Designing a minibinder against a DUF2267 domain-containing protein

This site on the DUF2267 domain-containing protein poses a mixed chemical problem. An exposed tryptophan and several aliphatic side chains lie among acidic, basic and polar groups, so a binder must cover greasy surface while accommodating charges. The starting design is a 64-residue minibinder that presents two helices. All structures and binding outcomes here come from computer prediction, not experiment.

Target: MRWDAFLEQVQERGQYATPQEAERSARTVLALLGAHLVGEVRAELAARLPETFAVILLNPLQATEPLSPERFVRATAAWIEGATERTAAWDVSAVLSVAADAAGEDLTHRILLQLPPGYDLLFGHPET

Starting binder: SEEERRRRYVRLFRAFQEVLQEMIRAAKERFPGNEELGREAREFLKELYAEFFEFILKLLEKLQ

Co-folded model of the target and the binder:
């Protein structure tokens, strides 16, 4: 997916006032997602994203224990501008659902297999 | 099946986000240039979304 198309979808889905807000949310969420993915699944997702975000996925945050969906959301709240623990789920889902659209159904399913239960809510299944 | 029920809840939650997106868009169209109102509407709807997210997660845990 091209940079402008990806960011436009994130901005639209997250209802961000500026592209800069959308980019910051995307960087934060994808960096944390990259810390949860391994091997070919991470590389395949990176190949579906714009180069800037692909680099973020391939250089994940320092290793942490796999987070539940609730804790994933809380972990992003401090890093997303304007977000709180009570609003960050929106931003996470806005980014992850666009990533799922870029990945397609099969890759999204393989991503979900690497994650704790409940992330399917945040990714949403892409509908054909 | 339980897999089918889970897929329906995931789709329902996705549809909910789409409804909230439309509500934010409608507020922007009704009051163009009112950035304060748009910001307030987004904050309220994002909080509502997060509460529903936690609710649906609890429902899905009980179905397993």
């Amino acid at each position: 997916m091209r940079w402008d198309a990806f960011l436009e979808q994130v901005q639209e889905r997250g209802q961000y006032a500026t592209p800069q807000e959308a980019e910051r949310s995307a960087r934060t969420v994808l960096a944390l997602l990259g810390a949860h993915l391994v091997g070919e699944v991470r590389a395949e997702l990176a190949a579906r994203l714009p180069e800037t975000f692909a680099v973020i996925l391939l250089n994940p945050l320092q290793a942490t224990e796999p987070l539940s969906p609730e804790r994933f959301v809380r972990a992003t709240a401090a890093w997303i501008e304007g977000a709180t623990e009570r609003t960050a789920a929106w931003d996470v889902s806005a980014v992850l659902s666009v990533a799922a659209d870029a990945a397609g159904e099969d890759l999204t399913h393989r991503i979900l297999l690497q994650l704790p239960p409940g992330y399917d809510l945040l990714f949403g299944h892409p509908e054909t | 099946s339980e897999e089918e029920r889970r897929r329906r809840y995931v789709r329902l939650f996705r549809a909910f986000q789409e409804v909230l997106q439309e509500m934010i868009r409608a507020a922007k169209e009704r009051f163009p240039g009112n950035e304060e109102l748009g910001r307030e509407a987004r904050e309220f709807l994002k909080e509502l979304y997060a509460e529903f997210f936690e609710f649906i997660l609890k429902l899905l845990e009980k179905l397993q």

Each step mutates the incumbent, meaning the best binder so far, and is compared with it.

Step 1. What do E43T and F53D do in helix 2? Result: The variant is predicted to bind far more weakly and has no reliable pose. Binder Glu43 only grazed the target, whereas Phe53 lay against target Pro69, Val73, Ala89, Leu121 and Leu122. Putting a charge in that greasy patch is the likelier cause.

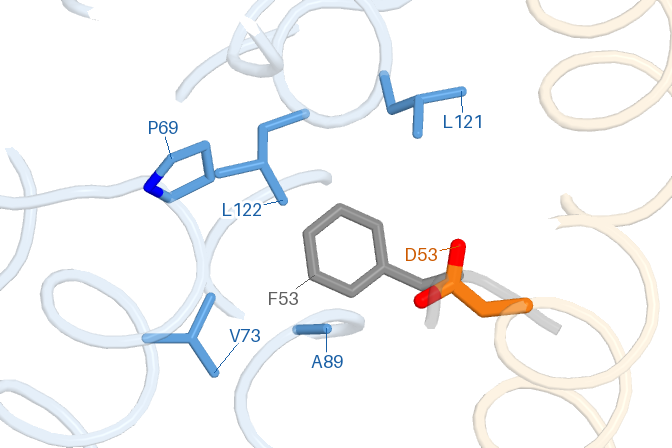
F53D beside target Pro69, Val73, Ala89, Leu121 and Leu122, with the old side chain gray, the new one orange and target residues blue. Throughout, dashed lines are the polar contacts of just the one model drawn; the description keeps to bonds found in a majority of the models.

Step 2. How does Y49F, which removes a hydroxyl from helix 2, fare? Result: It scores level with the incumbent, which stays. The ring still covers target Ala89, Trp90 and Ser93, so the lost hydrogen bond to Ser93 appears dispensable.

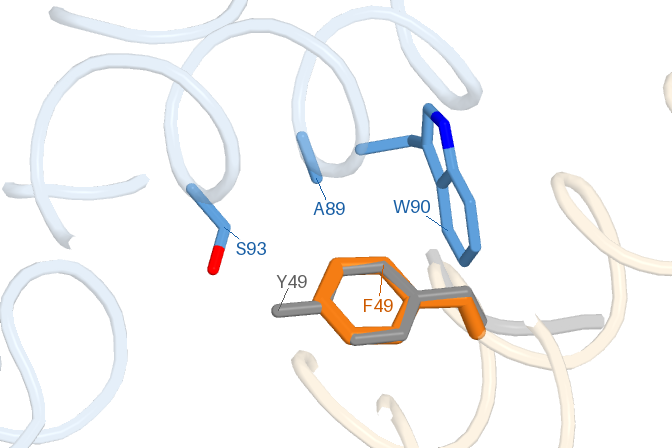
Y49F with target Ala89, Trp90 and Ser93.

Step 3. What if Y49F comes with F13L and E61Y? Result: The variant is predicted to bind more tightly and becomes the incumbent. Binder Leu13 keeps the contact with target Leu121, and Phe49 sits as in step 2. Tyr61 replaces a glutamate lying near the like-charged target Glu70, rests on target Pro117 and Gly118, and hydrogen-bonds to Asp120. That exchange plausibly helps, though it is not tested alone.

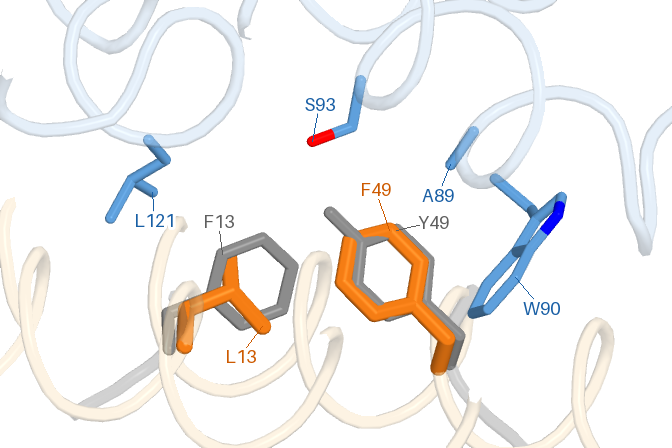
Y49F and F13L with target Ala89, Trp90, Ser93 and Leu121.

Step 4. Do R42Q and E43D in helix 2 matter? Result: Predicted binding is about unchanged, and neither is kept. Before and after, binder positions 42 and 43 only brush target Gln15 and Thr87, respectively.

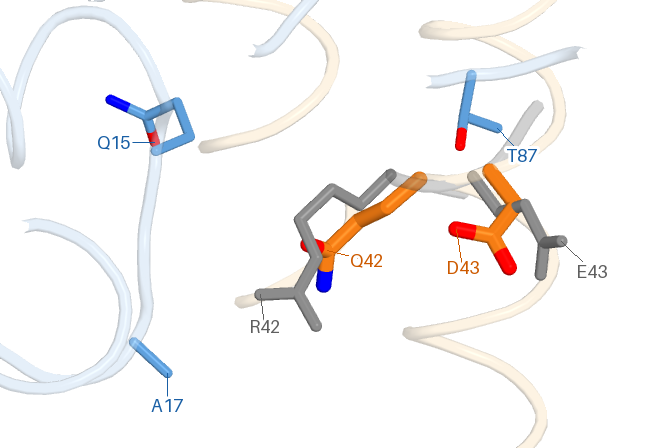
E43D and R42Q near target Gln15, Ala17 and Thr87.

Step 5. What follows from V19S in helix 1? Result: The variant scores about the same, so the incumbent stands. Neither valine nor serine makes a lasting contact with the target here.

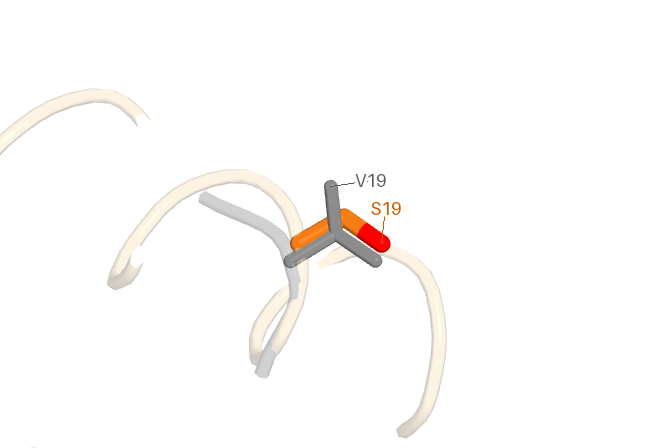
V19S, with no target residue close enough to draw.

Step 6. What does L45Q do in helix 2? Result: It is predicted to bind better and is carried forward. The leucine had no stable target contact, and the glutamine only skims target Trp90. The benefit may be indirect, since binder Arg42 now hydrogen-bonds to the backbone of target Gly14 and Gln15, although binder Glu47 loses a salt bridge to target Arg86.

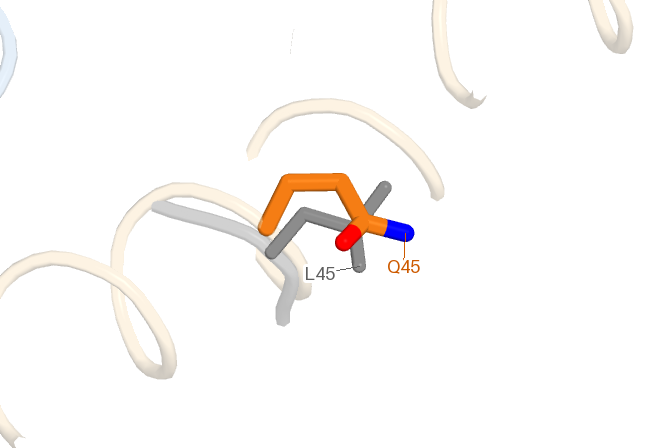
L45Q, with no target residue within drawing range.

Step 7. How do R6D in helix 1 and F49L in helix 2 fare? Result: The pair scores far below the incumbent, with no dependable pose. Binder Arg6 formed a salt bridge with target Asp120, which an aspartate would tend to repel. Leucine also offers less surface than Phe49 laid against target Ala89, Trp90 and Ser93. Either could be responsible.

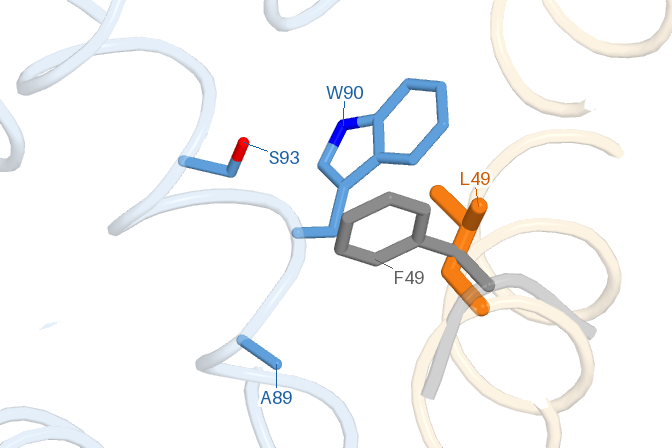
F49L overlaid on the incumbent's pose, with target Ala89, Trp90 and Ser93.

Step 8. What about lysines in both helices, L13K and R42K? Result: Predicted binding is far worse, and no pose is convincing. Binder Leu13 touched target Leu121, an unpromising neighbor for a charge. Arg42 bonded to the backbone of target Gly14 and Gln15 and paired with Asp91, a network lysine may struggle to reproduce.

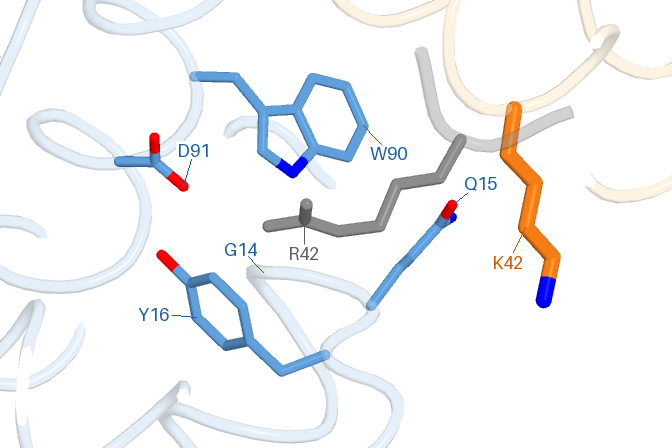
R42K with target Gly14, Gln15, Tyr16, Trp90 and Asp91.

Step 9. What happens with V10N in helix 1 and K62Y in helix 2? Result: The variant is predicted to bind much more weakly. Binder Val10 nestled among target Asp120, Leu121, Gly124, His125 and Pro126. Asparagine keeps Leu121 and bonds to the Asp120 backbone but loses the rest, while Tyr62 gives up a salt bridge to target Glu70. Both losses may count.

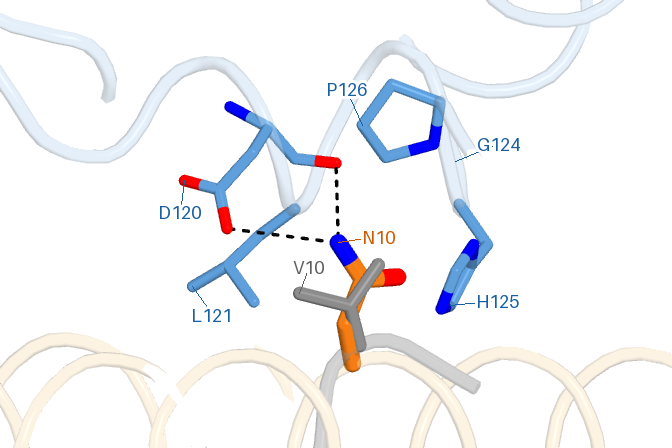
V10N with target Asp120, Leu121, Gly124, His125 and Pro126.

Step 10. How do Q21N in helix 1 and F49W and E54D in helix 2 combine? Result: They score below the incumbent. Binder Asn21 retains the bond to the target Arg13 backbone but no longer packs against that residue. Trp49 keeps the phenylalanine's partners, while Asp54 loses the salt bridge to target Arg86. The shorter polar side chains may lack reach.

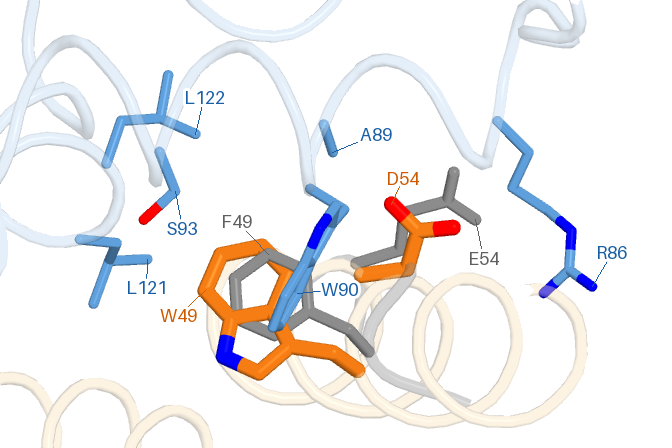
F49W and E54D with target Arg86, Ala89, Trp90, Ser93, Leu121 and Leu122.

Step 11. What do R25K and K28V in helix 1 do alongside F49Y? Result: The variant is predicted to bind far worse. Binder Lys25 loses the salt bridge to target Glu12, Val28 loses a glancing contact with target Gln15, and Tyr49 restores the bond to target Ser93. Since tyrosine and phenylalanine tied in step 2, the helix 1 mutations are more suspect.

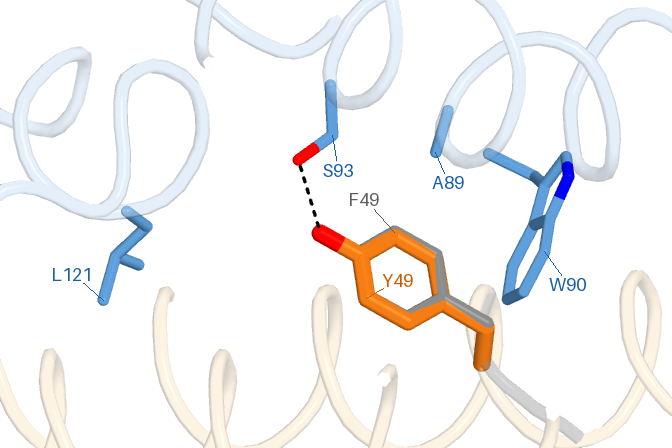
F49Y with target Ala89, Trp90, Ser93 and Leu121.

Step 12. What comes of L20P in helix 1 with F53Y and L57I in helix 2? Result: The variant falls far below the incumbent, with no trustworthy pose. Binder Leu20 touched target Trp90, and Phe53 and Leu57 shared target Leu121. Proline can disrupt a helix, while the added hydroxyl and altered branching may fit poorly, so the cause is unresolved.

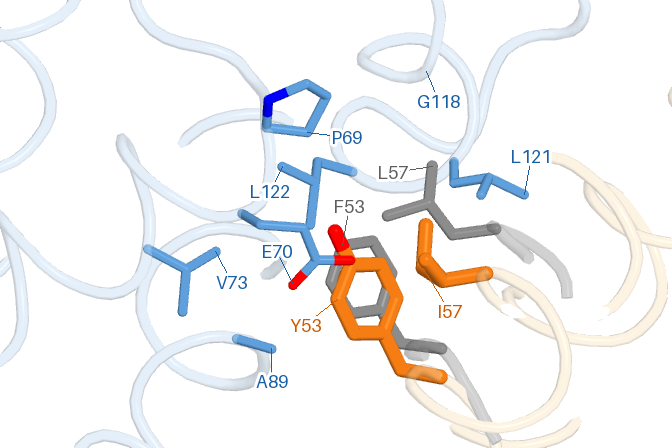
F53Y and L57I with target Pro69, Glu70, Val73, Ala89, Gly118, Leu121 and Leu122.

Step 13. What about R6L and L20I in helix 1, plus E51Q in helix 2? Result: Much weaker binding is predicted. Binder Leu6 touches target Asp120 but cannot pair with its charge, Ile20 loses target Trp90, and neutral Gln51 loses the salt bridge to target Arg86. Each probably carries some cost.

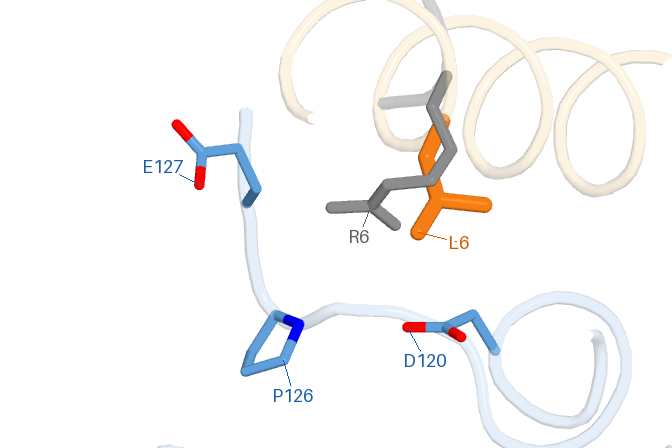
R6L with target Asp120, Pro126 and Glu127.

Step 14. What does F49Q do alone? Result: It scores far below the incumbent and yields no reliable pose. This isolates binder position 49, where a flexible amide apparently cannot replace a ring against target Ala89, Trp90 and Ser93.

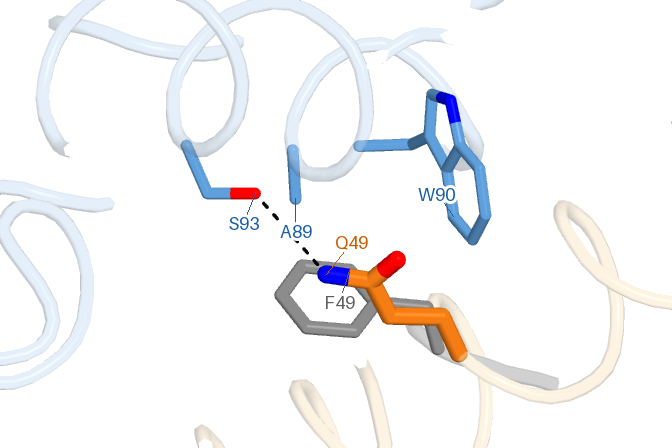
F49Q with target Ala89, Trp90 and Ser93.

Step 15. How does K46Y in helix 2 fare? Result: It is predicted to bind far more weakly. Tyrosine keeps the contacts with target Thr87 and Trp90 but forfeits the salt bridge to Asp91. It also bonds to the target Gly14 backbone, while binder Arg42 loses that bond. Lysine probably suits this spot by supplying both a hydrocarbon stem and a charge.

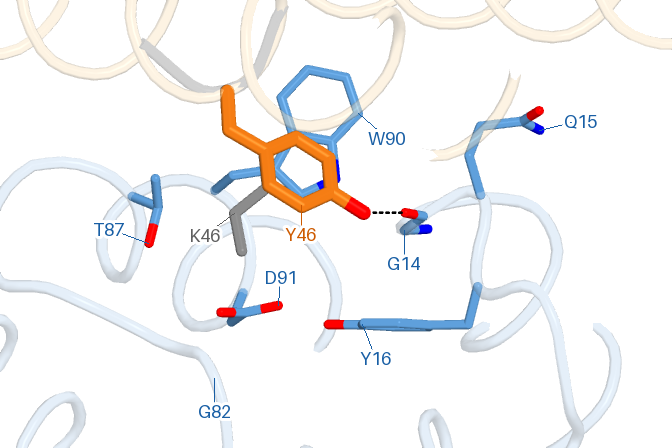
K46Y with target Gly14, Gln15, Tyr16, Gly82, Thr87, Trp90 and Asp91.

Step 16. What do Q17F in helix 1 and E40A in helix 2 bring? Result: The variant scores above the incumbent and replaces it. Binder Gln17 touched target Trp90 and hydrogen-bonded to Ser93; phenylalanine trades that bond for wider packing across target Arg13, Trp90, Ser93 and Ala94. This seems the likelier benefit. Position 40 makes no steady contact either way, but binder Arg39 gains a salt bridge to target Glu21, so E40A may contribute.

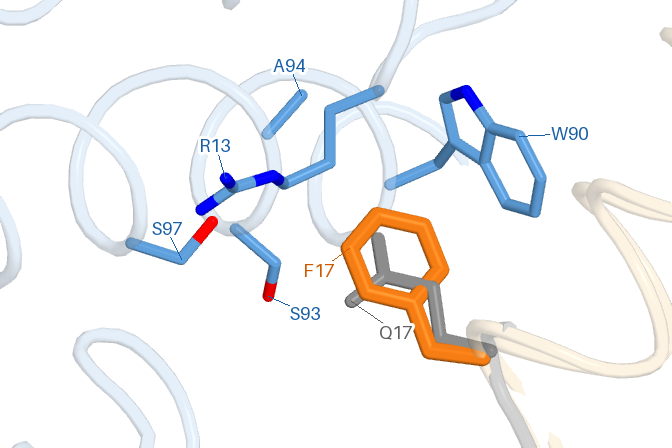
Q17F with target Arg13, Trp90, Ser93, Ala94 and Ser97.

Step 17. What follows from E47D, E51K and F53A in helix 2? Result: The variant is predicted to bind much worse. Binder Asp47 trades target Thr87 for a salt bridge to Arg86, while Lys51 loses its bridge to that arginine. Ala53 no longer reaches target Ala89, Leu121 or Leu122, probably leaving a costly gap.

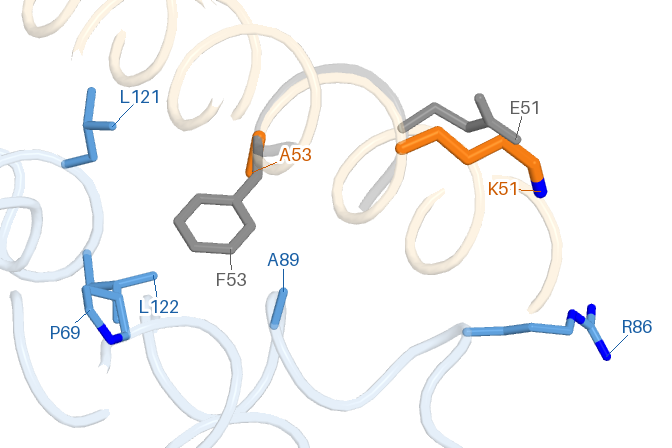
F53A and E51K with target Pro69, Arg86, Ala89, Leu121 and Leu122.

Step 18. How do F17I in helix 1 and L57T in helix 2 fare? Result: They score far below the incumbent, and the binder shifts position. Its Ile17 leaves the target Trp90 patch for Pro126, while Thr57 keeps target Glu70 but loses Leu121. Smaller, beta-branched side chains may fail to hold these surfaces.

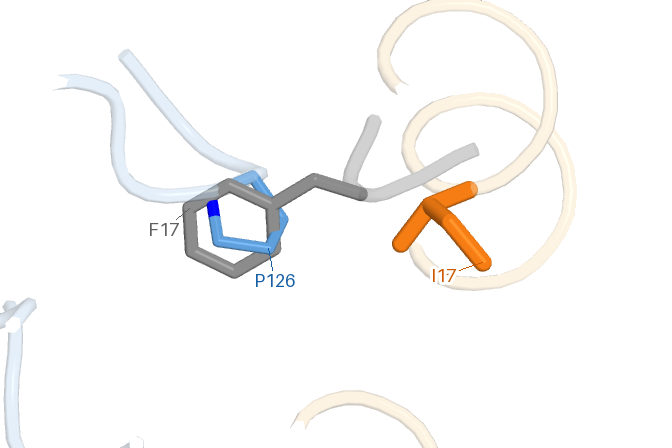
F17I with target Pro126, the earlier binder overlaid on the variant's pose.

Step 19. What about F17Y in helix 1 with R39M and E43L in helix 2? Result: Weaker binding is predicted, so the incumbent stays. Binder Tyr17 keeps the ring's packing and adds bonds to the backbone of target Arg13 and Trp90. Leu43 remains peripheral, Met39 loses the salt bridge to target Glu21, and binder Arg42 loses its backbone bonds. These losses may outweigh the new bonds.

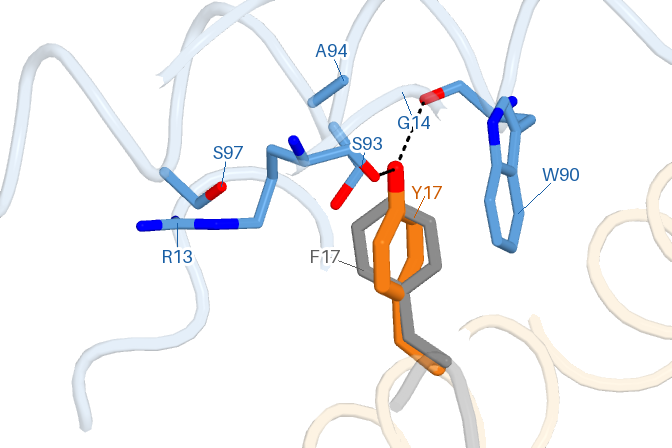
F17Y with target Arg13, Gly14, Trp90, Ser93, Ala94 and Ser97.

The best design comes from step 16 and carries F13L, Q17F, E40A, L45Q, Y49F and E61Y. It is predicted to bind far better than the start, with a confidently modelled interface.

Final binder: SEEERRRRYVRLLRAFFEVLQEMIRAAKERFPGNEELGRAAREFQKELFAEFFEFILKLLYKLQ

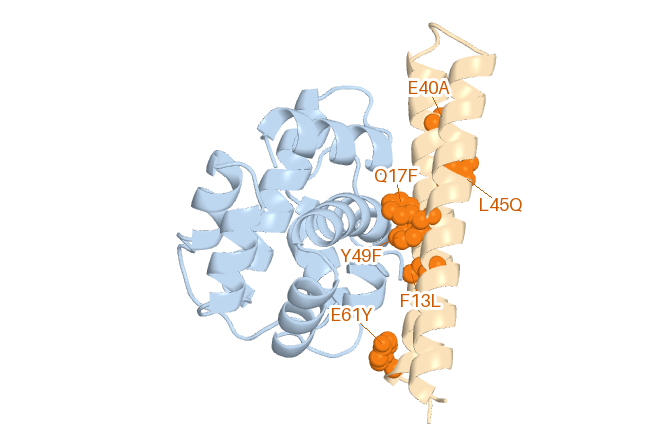
The final complex, with the target pale blue, the binder pale orange and side chains that differ from the start as orange spheres.

The predictions favor a binder that covers two hydrophobic areas. Around target Trp90, they favor aromatic rings at binder positions 17 and 49, supported by Leu20. Around target Leu121, they favor Phe53 with nonpolar Val10, Leu13 and Leu57, and Tyr61 in place of an acid near target Glu70.

At the edges, they favor long, complementary charges: binder Lys46 and Arg42 for target Asp91, Arg25 for target Glu12, and Glu51 and Glu54 for target Arg86. Glutamine is preferred to leucine at binder position 45.

The models argue against polar or small replacements in the hydrophobic areas, proline within a helix, and trading a salt bridge for extra bulk. Single mutations support the preferences at binder positions 45, 46 and 49; the others are inferred from combined mutations and their contacts.